The target is the sulfur carrier protein CysO from the Asgard group.

Target sequence: MANVEIITFTRIKEIIGKKKFYYEANSIEDLLNSFFEKYGDILKDEILDNDGKIKKHYRIIVNGRNINILDGFRTKLNDGDMVALMPAIAGGN

Starting minibinder sequence: MKKEYLLVIFYQKKKNKLSTSLYEQLVDDEGEVISETPIISVSVDNPKDEENLKKLKEEFKSKLKENGLDNILDAAMEMEDEVVDAILSQ

Computed backbone of the complex, before any changes:
């Protein structure tokens, strides 16, 4: 199990109650499943859509990189990794 | 197609270096990111020094204005402030 640093923002921070904490997980998928079990449907409904996909306005960042350029949900985590769940900012026009 | 912006903040503890990057994303009508282009990248060594952190934030704000991103300036600066505070907290 890797011990990773979780950074949360706005609504996710409100649900979890912590802006930064350590958590043990081996992958992004493992992390999310564990989060949903621990924090319940309120967190799951905030992050996932009805199809079980990450909602369109959220991004998951590992060590400064979007998981879309890594292995997606199968992205492996190592001790000391920083994981952030961040909303994208709407650009308008 | 619409534009969205992704703020990425990363603290390299070994190097004691904090980076703030902004990516411009083109997103289709279904929410899929079609392209992602880095448009701003700023960093500072020793970010727990208040002057260094202030310089980082001022440089990021300046680059937002230089890139014509006044429309997202308040949201981006608020997000940077809160995320940096979380990252650098004990």
């Amino acid at each position: 199990m890797a011990n990773v640093e979780i950074i949360t923002f706005t609504r996710i921070k409100e649900i979890i109650g912590k802006k930064k904490f350590y958590y043990e997980a081996n992958s992004i998928e493992d992390l999310l499943n564990s989060f949903f079990e621990k924090y319940g449907d309120i967190l799951k409904d905030e992050i996932l859509d009805n199809d079980g996909k990450i909602k369109k306005h959220y991004r998951i960042i590992v060590n400064g990189r979007n998981i879309n350029i890594l292995d997606g949900f199968r992205t492996k985590l190592n001790d000391g990794d920083m994981v952030a769940l961040m909303p994208a900012i709407a650009g308008g026009n | 197609m619409k534009k969205e912006y992704l703020l990425v903040i990363f603290y390299q503890k070994k190097k004691n270096k904090l980076s703030t990057s902004l990516y411009e994303q083109l997103v289709d009508d279904e929410g899929e990111v079609i392209s992602e282009t880095p448009i701003i990248s700023v960093s500072v060594d020793n970010p727990k020094d208040e002057e260094n952190l202030k310089k980082l934030k001022e440089e990021f704000k300046s680059k937002l204005k230089e890139n014509g991103l006044d429309n997202i300036l308040d949201a981006a600066m608020e997000m940077e402030d809160e995320v940096v505070d979380a990252i650098l907290s004990q």

All structures and binding outcomes here are computational predictions, and none has been measured.

Binder I9, on strand 1, only grazes target M82. I9V: keep or toss, as far as predicted binding goes?

Prediction: Toss; binding worsens, and the starting design remains the current lead. Valine grazes M82 too, so the contacts do not explain the loss.

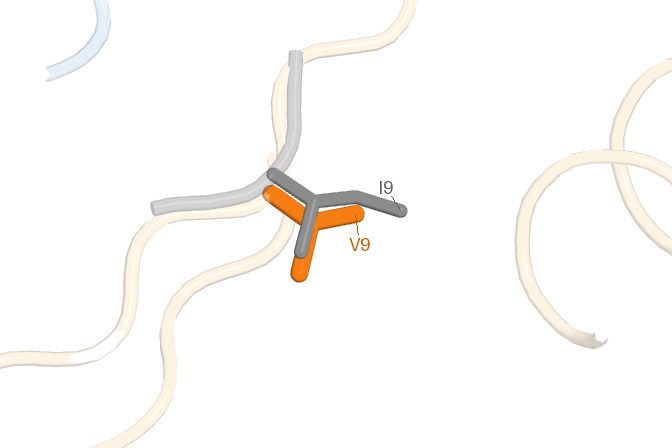
I9V, with the old side chain gray and the new one orange; target residues, blue in close-ups, are too distant to be drawn here. Throughout, dashed lines are the polar contacts of just the one model drawn; the text goes by what most predictions agree on, which may be fewer bonds.

Binder L6, on strand 1, rests against target R59 and I61. Is L6E predicted to bind better than, worse than or the same as the current lead?

Prediction: Far worse. The design cannot be placed on the target with confidence. Although glutamate could in principle pair with R59, this position probably needs a nonpolar side chain against the target's strand.

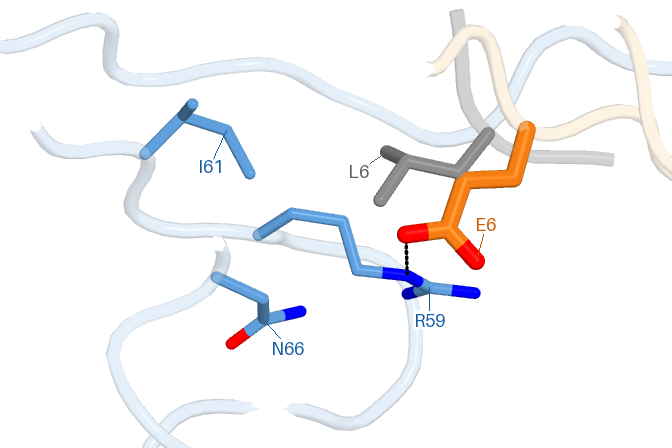
L6E with target R59, I61 and N66.

Binder A75, in helix 2, just brushes target I89. Is A75E expected to be a stronger binder?

Prediction: Yes, stronger, and it becomes the current lead. Glutamate packs against I89, while binder E30 loses its backbone hydrogen bond to target K56. The longer side chain probably covers nonpolar surface that alanine can hardly reach.

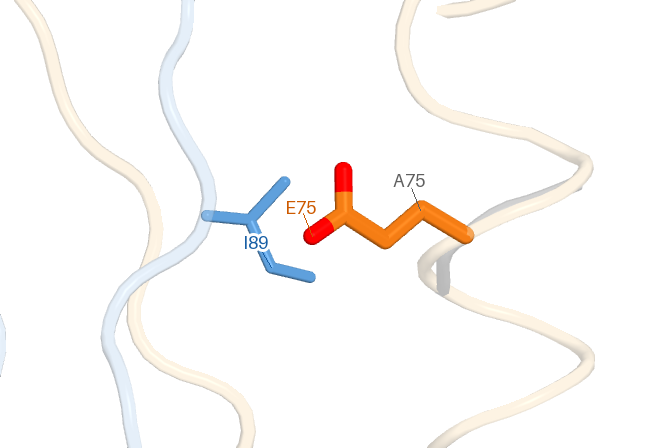
A75E with target I89.

Binder A86, in helix 2, sits against target K19. Is A86Y predicted to be a stronger binder than the current lead?

Prediction: No, far weaker. No reliable bound arrangement emerges. The tyrosine ring may be too large for a place where the helix runs close to the target.

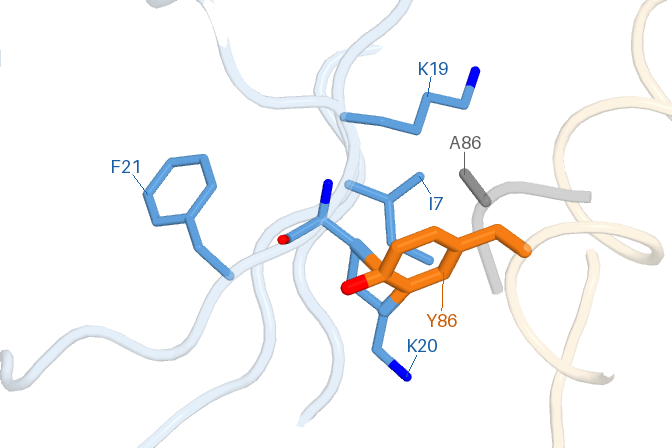
A86Y with target I7, K19, K20 and F21.

Binder E82, in helix 2, lies against target F9 and forms a salt bridge with target K13. Does E82L enhance predicted binding?

Prediction: No, it greatly reduces binding. Leucine makes no salt bridge and only skims F9. The position seems to need a longer side chain that can both cover the ring and reach a polar partner.

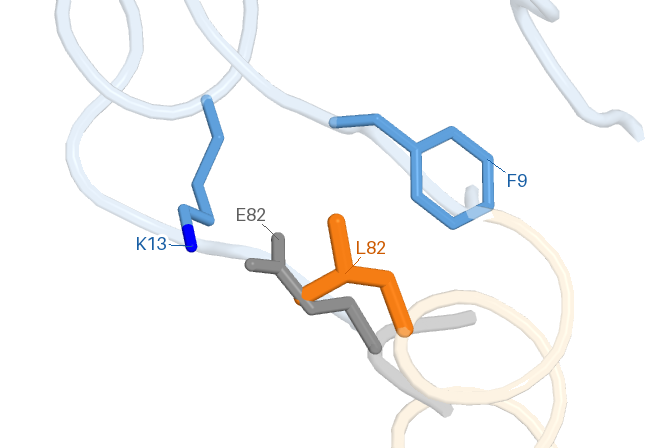
E82L with target F9 and K13.

Binder F10, on strand 1, contacts target N63, G64 and M82. Is F10W bad news for predicted binding?

Prediction: No, it is neutral news, and F10 stays. Tryptophan meets the same residues, so its larger ring apparently adds nothing useful.

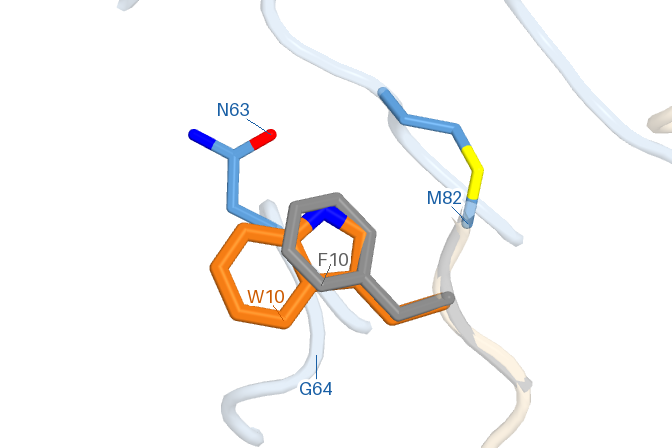
F10W with target N63, G64 and M82.

In the current lead, binder M79 in helix 2 nestles among target F9, M86 and I89. M79W: keep or toss, judging by predicted binding?

Prediction: Toss; binding worsens. Tryptophan retains F9 and I89 and reaches target T10 and P87, but loses M86. Flexible methionine probably follows the shape of this hydrophobic patch better than a rigid ring does.

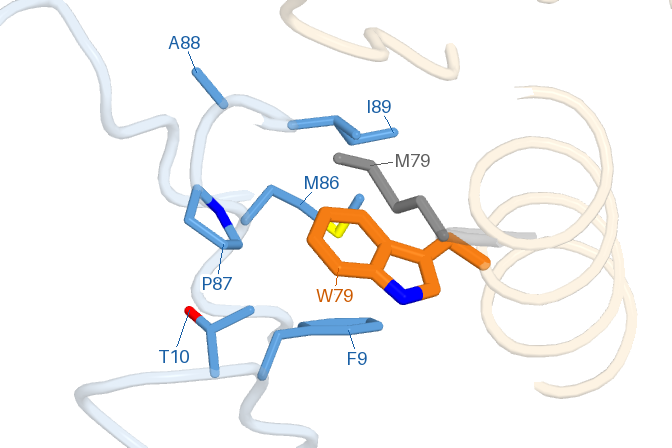
M79W with target F9, T10, M86, P87, A88 and I89.

Binder I87, in helix 2, packs against target I7 and M82 and makes a backbone hydrogen bond to target K20. Is predicted binding better, worse or the same with I87W?

Prediction: Far worse. Tryptophan lies against target N63, G64 and M82, without the I7 and K20 contacts. Its bulk may keep the end of the helix from seating well.

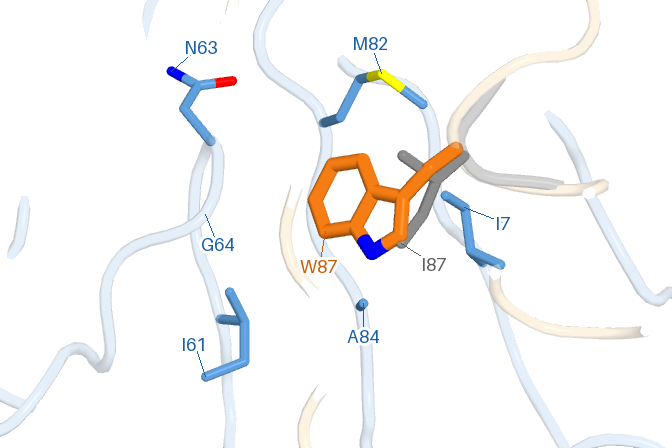
I87W, with the old binder laid onto the new pose, beside target I7, I61, N63, G64, M82 and A84.

Binder D29, in a loop, has only a glancing contact with target K56. Is D29R expected to be a stronger binder?

Prediction: No, it is a weaker binder. Arginine finds no stable partner on the target. Turning a negative charge positive near K56 may be unfavorable, though so faint a contact is thin evidence.

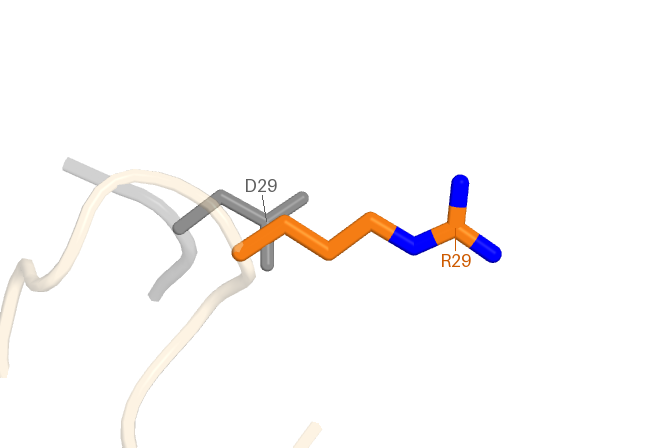
D29R, with the old binder laid onto the new pose and no target residue close enough to be drawn.

Binder Y5, on strand 1, pairs backbone to backbone with target I89 and lies against target G91. Is Y5Q predicted to be a stronger binder than the current lead?

Prediction: No, far weaker. Glutamine hydrogen-bonds to the G91 backbone, but the pairing with I89 disappears. Binder K3 and N71 also lose their hydrogen bonds to G91, and binder E4 leaves target A88. An aromatic ring here likely holds the target's flexible tail in place for its other partners.

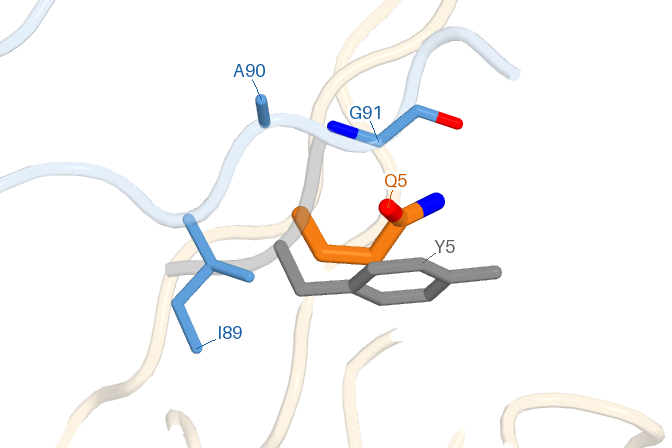
Y5Q with target I89, A90 and G91.

Binder V8, on strand 1, rests on target I61 and G64. Does V8T enhance predicted binding?

Prediction: Yes, it enhances binding, and A75E + V8T becomes the current lead. Threonine keeps both contacts and adds a hydrogen bond to the G64 backbone, while binder E36 gains one to target N66. The benefit plausibly comes from adding a hydroxyl while preserving valine's branched shape.

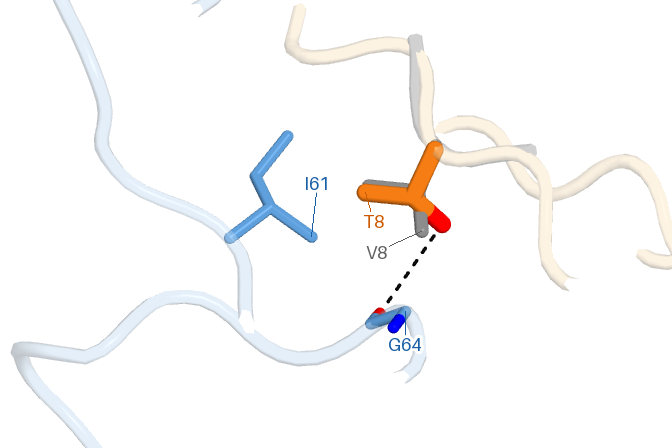
V8T with target I61 and G64.

With threonine now nearby on strand 1, binder F10 still contacts target N63, G64 and M82. In this setting, is F10W bad news for predicted binding?

Prediction: No, the news is neutral, and F10 stays. Tryptophan touches N63 and M82 but no longer G64. Either ring seems adequate for this surface.

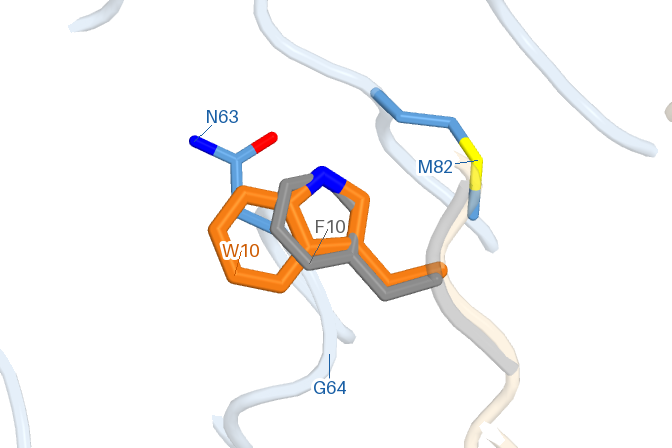
F10W in the A75E + V8T design, with target N63, G64 and M82.

Binder Y5, on strand 1, still shares a backbone hydrogen bond with target I89 and covers target G91. Y5F: keep or toss, for predicted binding?

Prediction: Either. Binding is about the same, and the current lead retains Y5. Phenylalanine preserves both contacts. Taken with Y5Q, this suggests that the ring matters and the hydroxyl is dispensable.

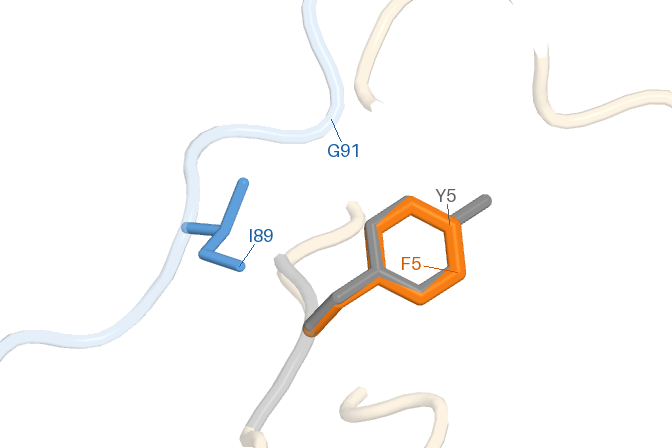
Y5F with target I89 and G91.

Binder E82, in helix 2, still leans on target F9 and pairs its charge with target K13. Is E82R predicted to bind better than, worse than or the same as the current lead?

Prediction: Better, making A75E + V8T + E82R the current lead. Arginine packs against target F9 and K19 and hydrogen-bonds to the backbones of target T8 and K19. The binder also shifts on the target. Its E4 trades a salt bridge with target R59 for a hydrogen bond to target H57, its L6 leaves target I61 and N66 and gains A88, and its F10 reaches target I69. The K13 salt bridge is evidently replaceable. Reach and a polar tip, which leucine lacks, probably matter more than negative charge.

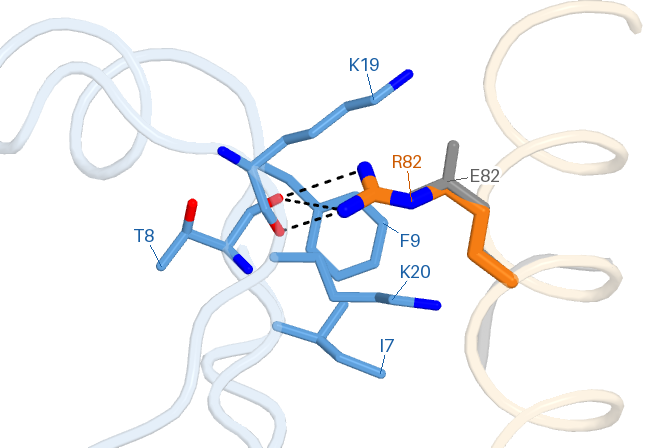
E82R, with the old binder laid onto the new pose, beside target I7, T8, F9, K19 and K20.

After that shift, binder I87 in helix 2 sits against target N63, G64 and M82. Is I87L expected to be a stronger binder?

Prediction: No, it binds about as well, and I87 stays. Leucine touches the same residues. Given the result with tryptophan in the earlier pose, size seems more important here than branching.

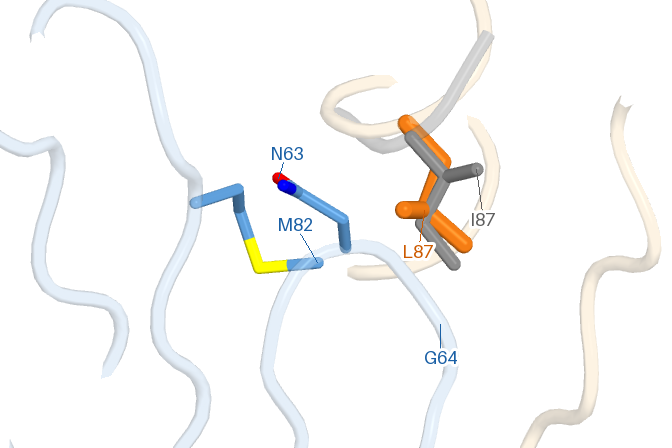
I87L with target N63, G64 and M82.

Binder F10, on strand 1, now lies against target R65 and I69. Is F10Y predicted to be a stronger binder than the current lead?

Prediction: No, roughly equivalent, and F10 stays. Tyrosine keeps both contacts, and its hydroxyl appears to find no partner.

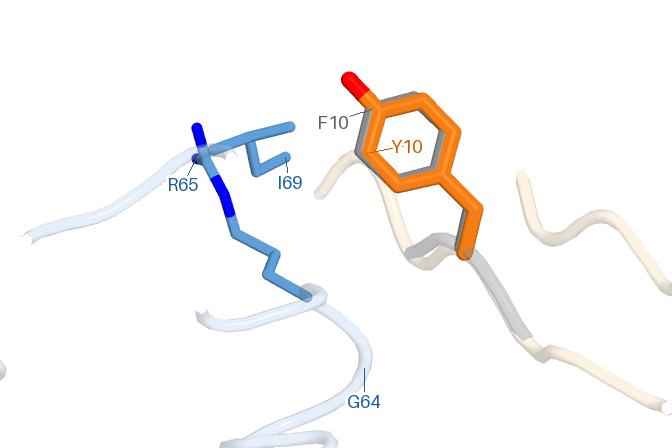
F10Y with target G64, R65 and I69.

Binder E75, in helix 2, rests against target I89. Does E75K enhance predicted binding?

Prediction: No, binding is essentially unaltered, and E75 stays. Lysine also packs against I89, and binder V83 gains a contact with target A84. Since opposite charges fare alike, the advantage over alanine probably comes from the carbon stem that both side chains offer.

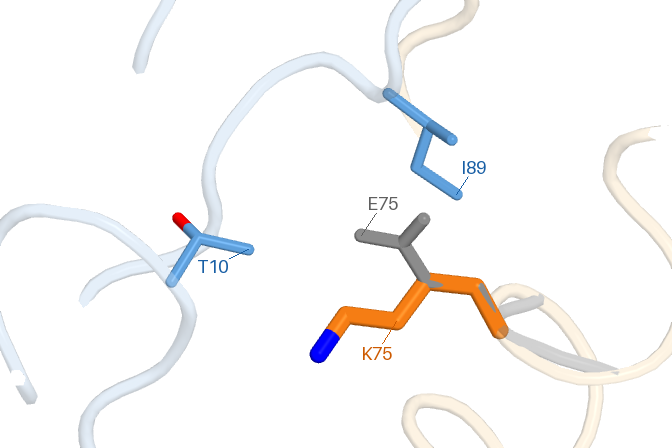
E75K with target T10 and I89.

The best design overall is A75E + V8T + E82R. It is predicted to bind far better than the starting design, and its interface is modelled with confidence.

Final sequence: MKKEYLLTIFYQKKKNKLSTSLYEQLVDDEGEVISETPIISVSVDNPKDEENLKKLKEEFKSKLKENGLDNILDEAMEMEDRVVDAILSQ

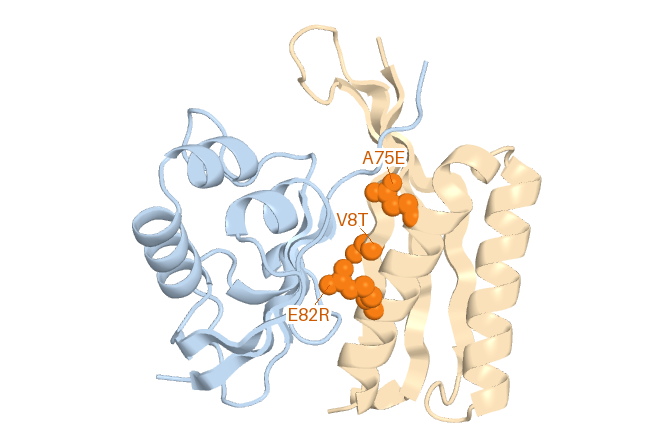
The whole final complex, with the target pale blue, the binder pale orange and the side chains from A75E + V8T + E82R as orange spheres.

The predictions favor a binder that grips the target's tail, from A88 to G91, with both strand 1 and helix 2. Binder K3 and Y5 pair with the tail's backbone and binder N71 adds a hydrogen bond, while binder I72, E75 and M79 gather around target I89. Position 5 does best with an aromatic ring, and position 75 with a side chain long enough to reach I89, of either charge.

Further along helix 2, the predictions favor flexible methionine at 79, which joins binder V83 against target F9 and M86. They also favor arginine at 82 for packing and hydrogen bonds to the target's backbone, small alanine at 86, and isoleucine or leucine at 87. On strand 1, they favor leucine at 6, threonine at 8 and isoleucine at 9, although the threonine's hydrogen bond to target G64 is not evident in the final pose. Position 10 accepts each aromatic ring tried.

The substitutions to avoid, by these predictions, are large rings at binder positions 79, 86 and 87, glutamate at 6, loss of the ring at 5, leucine at 82, valine at 9 and arginine at 29.